An alanine near the end of a helix lies at the centre of this site on dihydroneopterin aldolase from a Verrucomicrobiaceae bacterium. Other alanines and leucines share the helix, and charged side chains lie around it. The binder is a nanobody (VHH) of 120 residues.

Target sequence: MSSSTTRRRNSAGFPPPTLSNSISTNPPASSSRRLSDRNSFPMQTPDTIEIRRLRVETHIGVPDEERAASQTLLVTIRMTPSQGFDGLADDISRTIDYYQVSLSIEALAAAKPRKLIETLATDIAGHLLENHPLSHVAITIEKHILPNTECVAVHIERAR

Starting nanobody: EVQLVESGGGLVQAGGSLRLSCAASGFTFDNAVLTWYRQAPGKEREWVAAIITGGFTDYADSVKGRFTISRDNSKNTVYLQMNSLKPEDTAVYYCNVKIKEGGRRWNSYWGQGTQVTVSS

This is the structural model for those sequences.
């Protein structure tokens, strides 16, 4: 039995220098699986396609005056196709057309004013799962609005 | 040149129905955003419904279940079927299209509007 929970202090009594360069890219919310199932190979991350920080124009914000003007949001989309990348035969019809996805997301963001970026995230996730053969999506939306931080961001994940 | 021609407005009793049409020309429907707005006297223009390429539709809460947006690609026409009309639906209804030309920002085009009046 070996479990390594090895975040130890140095013997000098100070915590080790932190490696808290936390790159905010959490892995997908796929959970590690127990190895008690004889059919299971749960540790492998599925194949994904990611569109990073797509610029979308939208009318967003709780105050009416803010929402009246168009704003740019940055949308990151990670998609897990229902079938992985093996067997594509270099054929775009067998995979997700990320250019068309990006165009549809820009259109969806432009189509409706919204108060909350959470609402846009859930609309995007629902749209993608309904219209593409995906088993999972992860959406991050960045809004660069507050003066004392780089951005406010929301993150959601949805599965089929 | 982008042109939008609206029709189908008129006077109707509460509980009645109307179908608005917006005939569009001068652009390709690739990734066009097709939208209905309305404006009652003395009020700000209000988003009502949208349809995008791929058929995604969405509605303002005040009209969900009563209004249906659709499109006929062979006629380049967007429709708004309005059922169970209420006096509060009285407004000028505007067709809007947003399109990207040459991959740039959305260019927005408006029709001249059609009056819908719902009497009680």

All structures here are computed, and every statement about binding comes from a prediction, not a measurement. Residues are numbered sequentially along each chain, without an antibody scheme.

The central alanine is the target's Ala111. At the start, the binder's Val33 and Ala50 rest against it, and Trp47 hydrogen-bonds to its backbone. Farther out, the binder's Asp58, Lys100 and Arg105 form salt bridges with the target's Lys112, Glu106 and Glu57, respectively. All mutations are in the binder.

## Trial 1: Asn31Met+Thr35Ile+Trp106Asn

In CDR1, Asn31 grazes the target's Leu103 and Thr35 just reaches Ala111. In CDR3, Trp106 lies across the target's Glu106, Ala107 and Ala110. The triple mutant is predicted to bind more tightly than the start and becomes the best design so far.

Ile35 now sits against Ala111, while Met31 only skims Leu103 and Asn106 hardly reaches Ala110. The pose shifts: the binder's Lys98 gains a hydrogen bond to the Ala110 backbone, and its Phe56 leaves the target's Leu108. Better nonpolar cover of Ala111 plausibly outweighs the lost tryptophan contacts, though this trial does not separate the mutations.

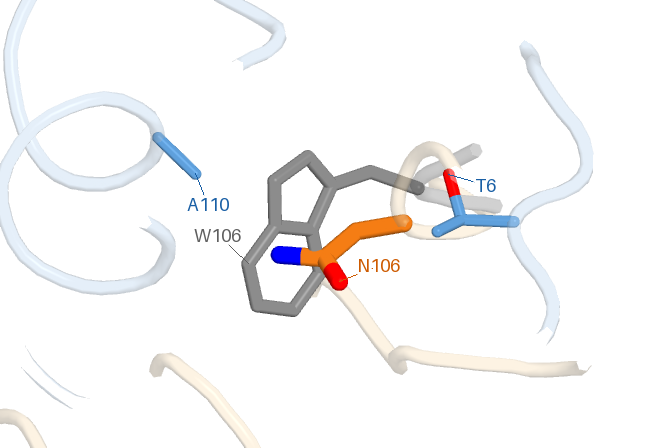
Trp106Asn near the target's Thr6 and Ala110, with the old binder laid onto the new pose, the old side chain gray, the new one orange and target residues blue. These views use one predicted model apiece and draw its polar contacts as dashes; the text counts only contacts that most of the models share.

## Trial 2: Arg104Tyr+Arg105Leu+Asn106Gln

Of these CDR3 neighbours, Arg104 has no steady partner, Arg105 brushes the target's Glu57, and Asn106 brushes Ala110. Predicted affinity is lower with the mutations, and they are dropped.

Leu105 settles on the target's Glu106, Ala107 and Ala110, Gln106 lies against Glu57, and Tyr104 grazes that same glutamate. The binder's Phe56 regains Leu108, but Lys98 loses its hydrogen bond. Covering the helix from position 105 may require a less favorable placement of the loop.

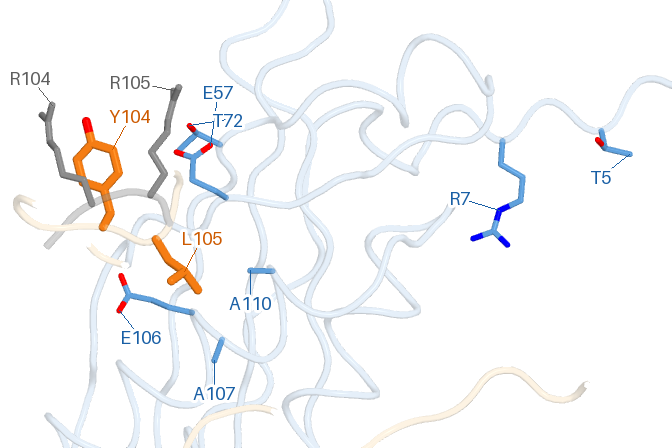
Arg105Leu and Arg104Tyr, with target residues including Glu57, Glu106, Ala107 and Ala110.

## Trial 3: Ile35Val+Asn107Gly+Ser108Tyr

Ile35 rests on the target's Ala111, whereas the binder's Asn107 and Ser108 make no lasting contact. The result is a predicted loss, so the trial 1 design stays.

Val35 scarcely reaches Ala111, and Tyr108 makes only glancing contact with the target's Glu57, His59 and Ser70. Again the pose shifts, with the binder's Phe56 meeting Leu108 and the Lys98 hydrogen bond gone. Valine is a carbon shorter than isoleucine and may leave Ala111 poorly covered, although the CDR3 mutations could also contribute.

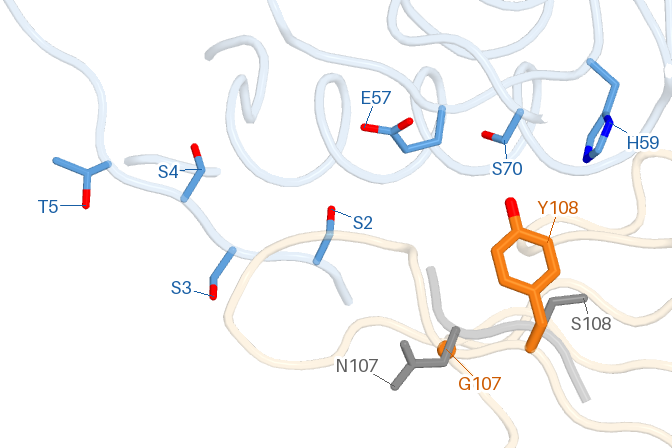
Ser108Tyr and Asn107Gly, with target residues including Glu57, His59 and Ser70.

## Trial 4: Phe56Met+Gly102Arg+Gly103Ile

Phe56, in CDR2, leans on the target's His127, and neither CDR3 glycine has a steady contact. This variant is expected to be a much weaker binder and is set aside.

The nanobody adopts a different pose, with Met56 against the target's Leu108 and neither Arg102 nor Ile103 finding a partner. The contacts alone do not explain so large a loss. Glycine allows backbone turns that other residues resist, so one possibility is that the replacements distort CDR3.

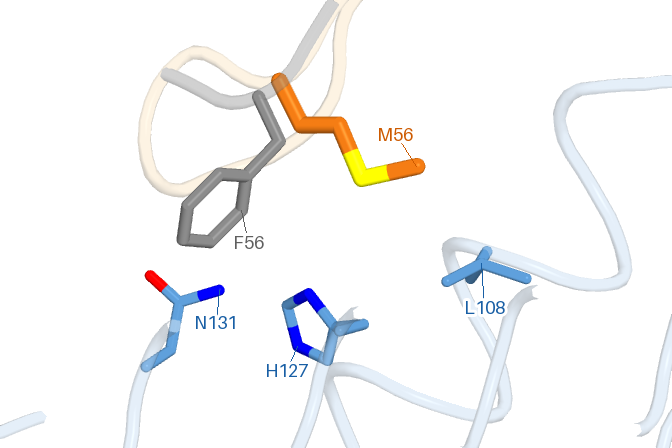
Phe56Met beside the target's Leu108, His127 and Asn131.

## Trial 5: Lys100Asp+Arg105Asp

Lys100 lies along the target's Leu103 and Glu106 and forms a salt bridge with the latter. Arg105 lightly touches Glu57. Reversing both charges is predicted to weaken binding greatly, and neither mutation is kept.

Asp100 places a negative charge near Glu106, and Asp105 has no steady contact. The binder's Phe56 picks up Leu108 as the pose shifts. Turning attraction into repulsion along this acidic edge of the site is the likely cause, though the share of each mutation is unknown.

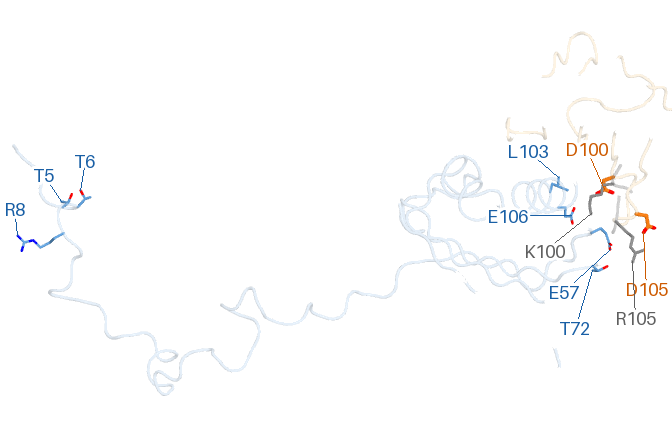
Lys100Asp and Arg105Asp, with target residues including Glu57, Leu103 and Glu106.

## Trial 6: Ile35Ser

This time only Ile35, which sits against the target's Ala111, is replaced. The serine variant is predicted to bind more weakly, so isoleucine stays.

Ser35 makes only marginal contact with Ala111. As in trial 3, the binder shifts, Phe56 meets the target's Leu108, and Lys98 loses its hydrogen bond to Ala110. This single mutation shows that position 35 matters to the prediction, probably because a small polar side chain covers the alanine's methyl group poorly.

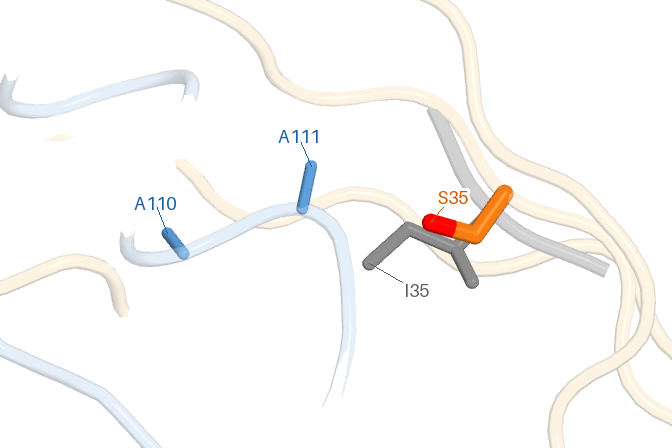
Ile35Ser next to the target's Ala110 and Ala111.

## Trial 7: Arg104Phe+Asn106Trp

Arg104 still lacks a steady partner, and Asn106, here returned to the starting tryptophan, only grazes the target's Ala110. The pair brings a predicted gain and is carried forward in the best design so far.

Phe104 lies against the target's strand residues Arg55 and Glu57, and Trp106 again spans Glu106, Ala107 and Ala110. A shift in pose also brings the binder's Phe56 onto Leu108. The rings probably help by covering the flat alanine patch and the carbon stems of charged side chains, but neither can be credited alone. In hindsight, trial 1 may have gained despite losing the tryptophan.

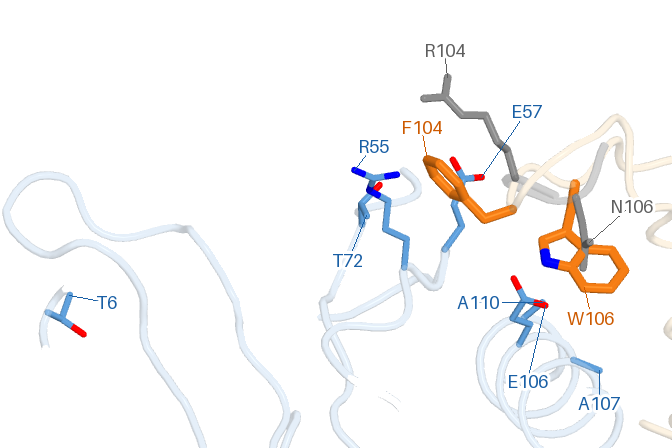
Arg104Phe and Asn106Trp, with target residues including Arg55, Glu57, Glu106, Ala107 and Ala110.

## Trial 8: Ile35Leu

Ile35, still against the target's Ala111, is exchanged for its isomer. Predicted affinity is far lower, and the trial 7 design stands.

Leu35 also rests on Ala111, though the pose shifts, so the contacts do not account for the size of the loss. Leucine branches one carbon farther from the backbone than isoleucine, and that shape may fit badly here. Hydrophobicity alone seems insufficient at this position.

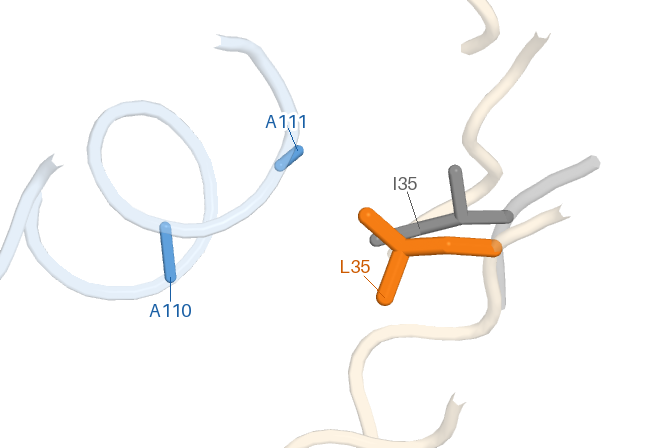
Ile35Leu next to the target's Ala110 and Ala111.

## Trial 9: Ala50Met+Phe56Val+Lys100Leu

Ala50 touches the target's Ala111, Phe56 lies on Leu108 and His127, and Lys100 pairs with Glu106. Together the mutations give a large predicted loss and are discarded.

Met50 stays on Ala111, Val56 only skims the target's His127 and Asn131, and Leu100 skims Tyr99 and Leu103, with the salt bridge gone. In the shifted pose, the binder's Met31 settles on Leu103, Trp106 hydrogen-bonds to Glu106 but leaves Ala110, and Phe104 leaves Arg55. The missing charge pair and crowding by the longer Met50 are both plausible causes.

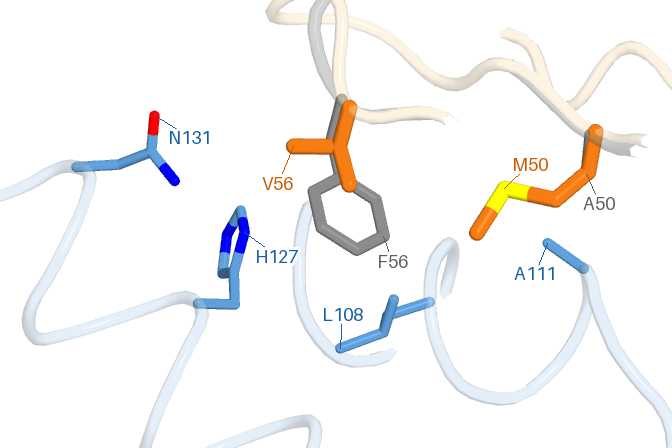
Phe56Val and Ala50Met with the target's Leu108, Ala111, His127 and Asn131.

## Trial 10: Ile52Tyr+Asp58Lys

In CDR2, Ile52 contacts the target's Ala107 and Leu108. Asp58 forms a salt bridge with the target's Lys112 while lying near the like-charged Asp123. The double mutant is predicted to bind far more weakly and is not kept.

The variant cannot be placed on the target with confidence, so its contacts are unknown. Tyrosine may be too bulky against the helix, and Lys58 could be repelled by Lys112 more than it is drawn to Asp123.

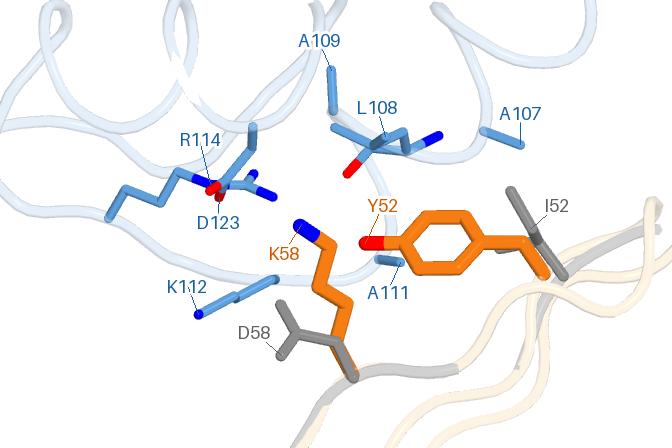
Ile52Tyr and Asp58Lys laid onto the earlier design's pose, with target residues including Ala107, Leu108, Lys112 and Asp123.

## Trial 11: Thr53Pro

Thr53 sits in CDR2 without a steady target contact. Proline here is predicted to strengthen binding, and this variant becomes the best design so far.

Pro53 only brushes the target's Ala107, and the binder's Phe56 comes off Leu108, so the contacts offer little explanation. Proline restricts the backbone and may hold CDR2 in a shape that suits the site.

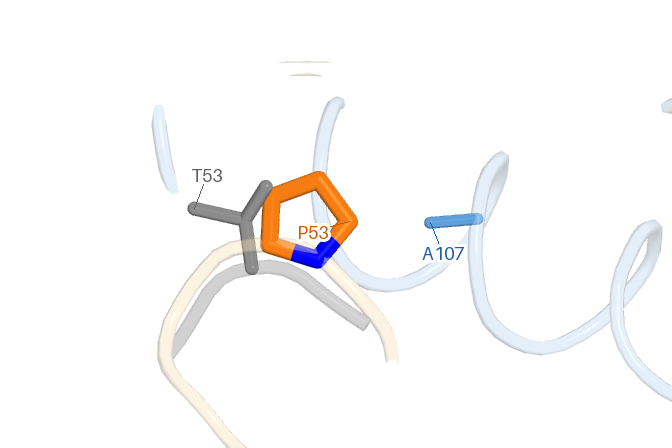
Thr53Pro near the target's Ala107.

## Trial 12: Phe104Tyr+Asn107Asp

Phe104 now rests on the target's Arg55 and Thr72, while the binder's Asn107 has no lasting partner. Predicted affinity is about the same, and the trial 11 design is retained.

Tyr104 keeps the same neighbours and Asp107 finds none, while the binder's Ile52 loses contact with Leu108. The ring appears to be what counts at position 104, with the added hydroxyl tolerated.

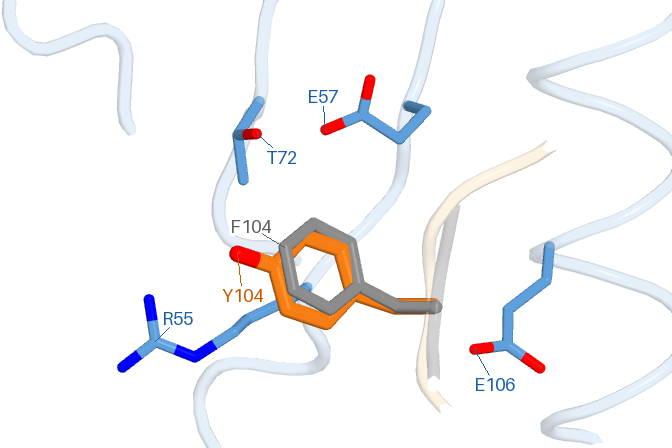
Phe104Tyr with the target's Arg55, Glu57, Thr72 and Glu106.

## Trial 13: Val33Tyr+Asp58Tyr+Trp106Tyr

Val33 sits on the target's Ala107 and Ala111, and Asp58 pairs with Lys112. Trp106 covers the target's Glu106, Ala107 and Ala110, and its backbone hydrogen-bonds to Glu57. With tyrosine at all three positions, the nanobody is expected to be a much weaker binder, and the mutations are dropped.

No reliable pose emerges from which to read new contacts. A large ring at position 33 could push the binder off the helix, and Tyr58 cannot form a salt bridge. The smaller ring at position 106 may add to the loss.

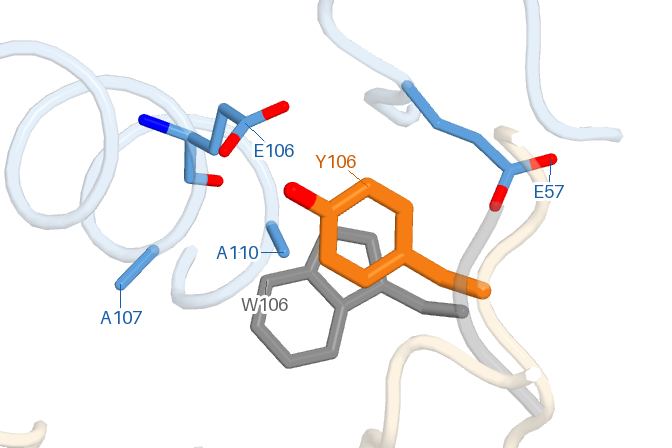
Trp106Tyr laid onto the earlier design's pose, with the target's Glu57, Glu106, Ala107 and Ala110.

## Trial 14: Ile52Thr

Ile52 lies against the target's Ala107 and Leu108. The smaller, more polar threonine leaves predicted binding essentially unchanged and is not adopted.

Thr52 keeps the contact with Ala107, and the binder's Phe56 takes over Leu108. That exchange may make up for the smaller side chain.

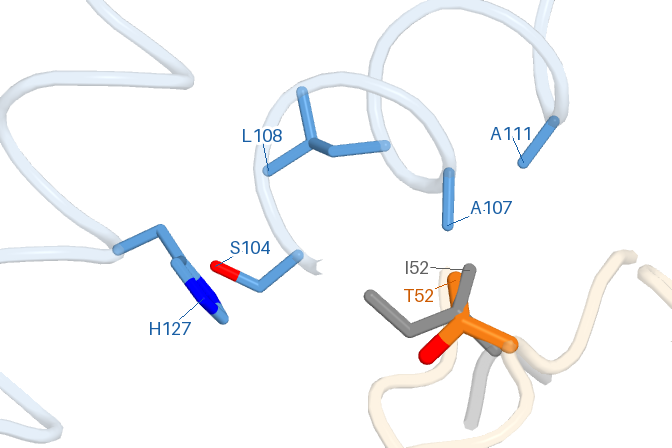
Ile52Thr with the target's Ser104, Ala107, Leu108, Ala111 and His127.

## Trial 15: Phe56Ser

The ring of Phe56 leans on the target's His127. The serine variant is predicted to bind about as tightly, and the best design so far keeps phenylalanine.

Ser56 just reaches the target's His127 and Asn131 in a shifted pose. The ring seems dispensable, which suggests that the large losses in trials 4 and 9 owe more to the other mutations made there.

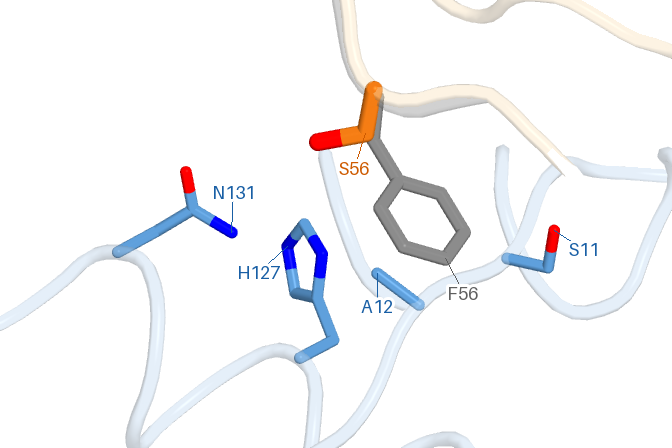
Phe56Ser, with the old binder laid onto the new pose and target residues including His127 and Asn131.

## Trial 16: Arg105Leu

Arg105 now lies along the target's Glu57 and forms a salt bridge with it. Leucine brings neither a predicted gain nor a predicted loss, so arginine stays.

Leu105 hardly touches Glu57. The salt bridge apparently adds little, perhaps because water competes for both charges. The loss in trial 5 therefore more likely reflects Lys100Asp, or the added negative charge, than the removal of Arg105.

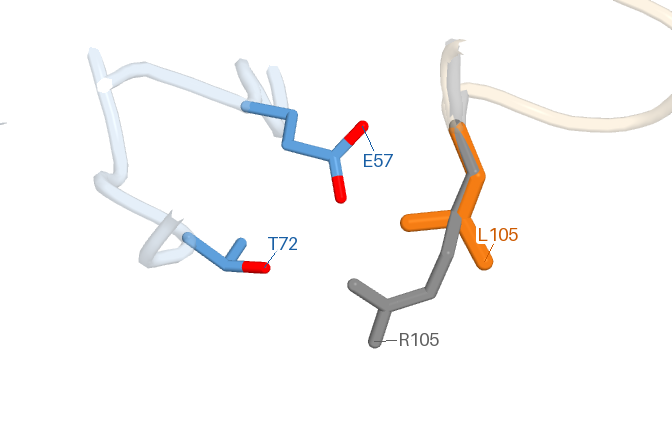
Arg105Leu beside the target's Glu57 and Thr72.

## The final design and what the target favors

The best design overall comes from trial 11 and carries Asn31Met+Thr35Ile+Thr53Pro+Arg104Phe. It is predicted to bind far more tightly than the start, and its interface is modelled with confidence.

Final nanobody: EVQLVESGGGLVQAGGSLRLSCAASGFTFDMAVLIWYRQAPGKEREWVAAIIPGGFTDYADSVKGRFTISRDNSKNTVYLQMNSLKPEDTAVYYCNVKIKEGGFRWNSYWGQGTQVTVSS

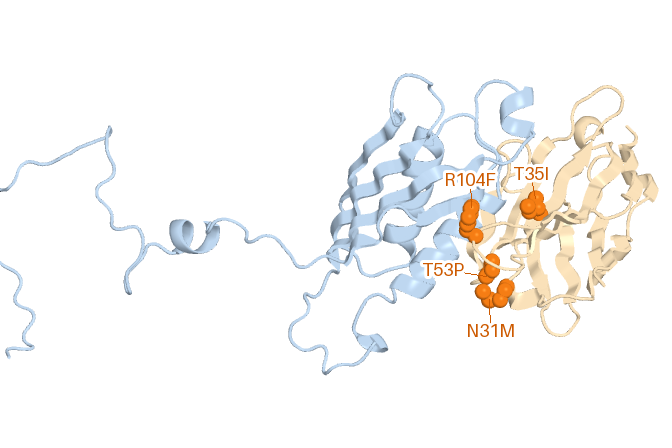
The whole final complex, with the target pale blue, the binder pale orange and the side chains that differ from the start as orange spheres.

The predictions favor a close nonpolar fit over the target's Ala107, Ala110 and Ala111. The clearest preference is for isoleucine at binder position 35, where both serine and leucine lower predicted affinity. The binder's Val33 and Ala50 complete this compact surface, while Trp47 and Lys98, neither of them varied, hydrogen-bond to the target's backbone. Proline is favored at position 53, possibly for loop shape.

Around this core, the favored binder has tryptophan at 106 over the helix and phenylalanine or tyrosine at 104 against the target's Arg55 and Thr72. It also keeps Lys100 opposite the target's Glu106 and Asp58 opposite Lys112. The evidence for these four positions comes from combined mutations. Binder positions 52, 56 and 105 are more forgiving and accept threonine, serine and leucine, respectively, while Met31 is never tested alone.

The predictions argue against shrinking or reshaping Ile35. Less certainly, they also argue against bulky side chains at binder positions 33, 50 and 52, against removing or reversing the charges at 58 and 100, and against replacing the glycines at 102 and 103.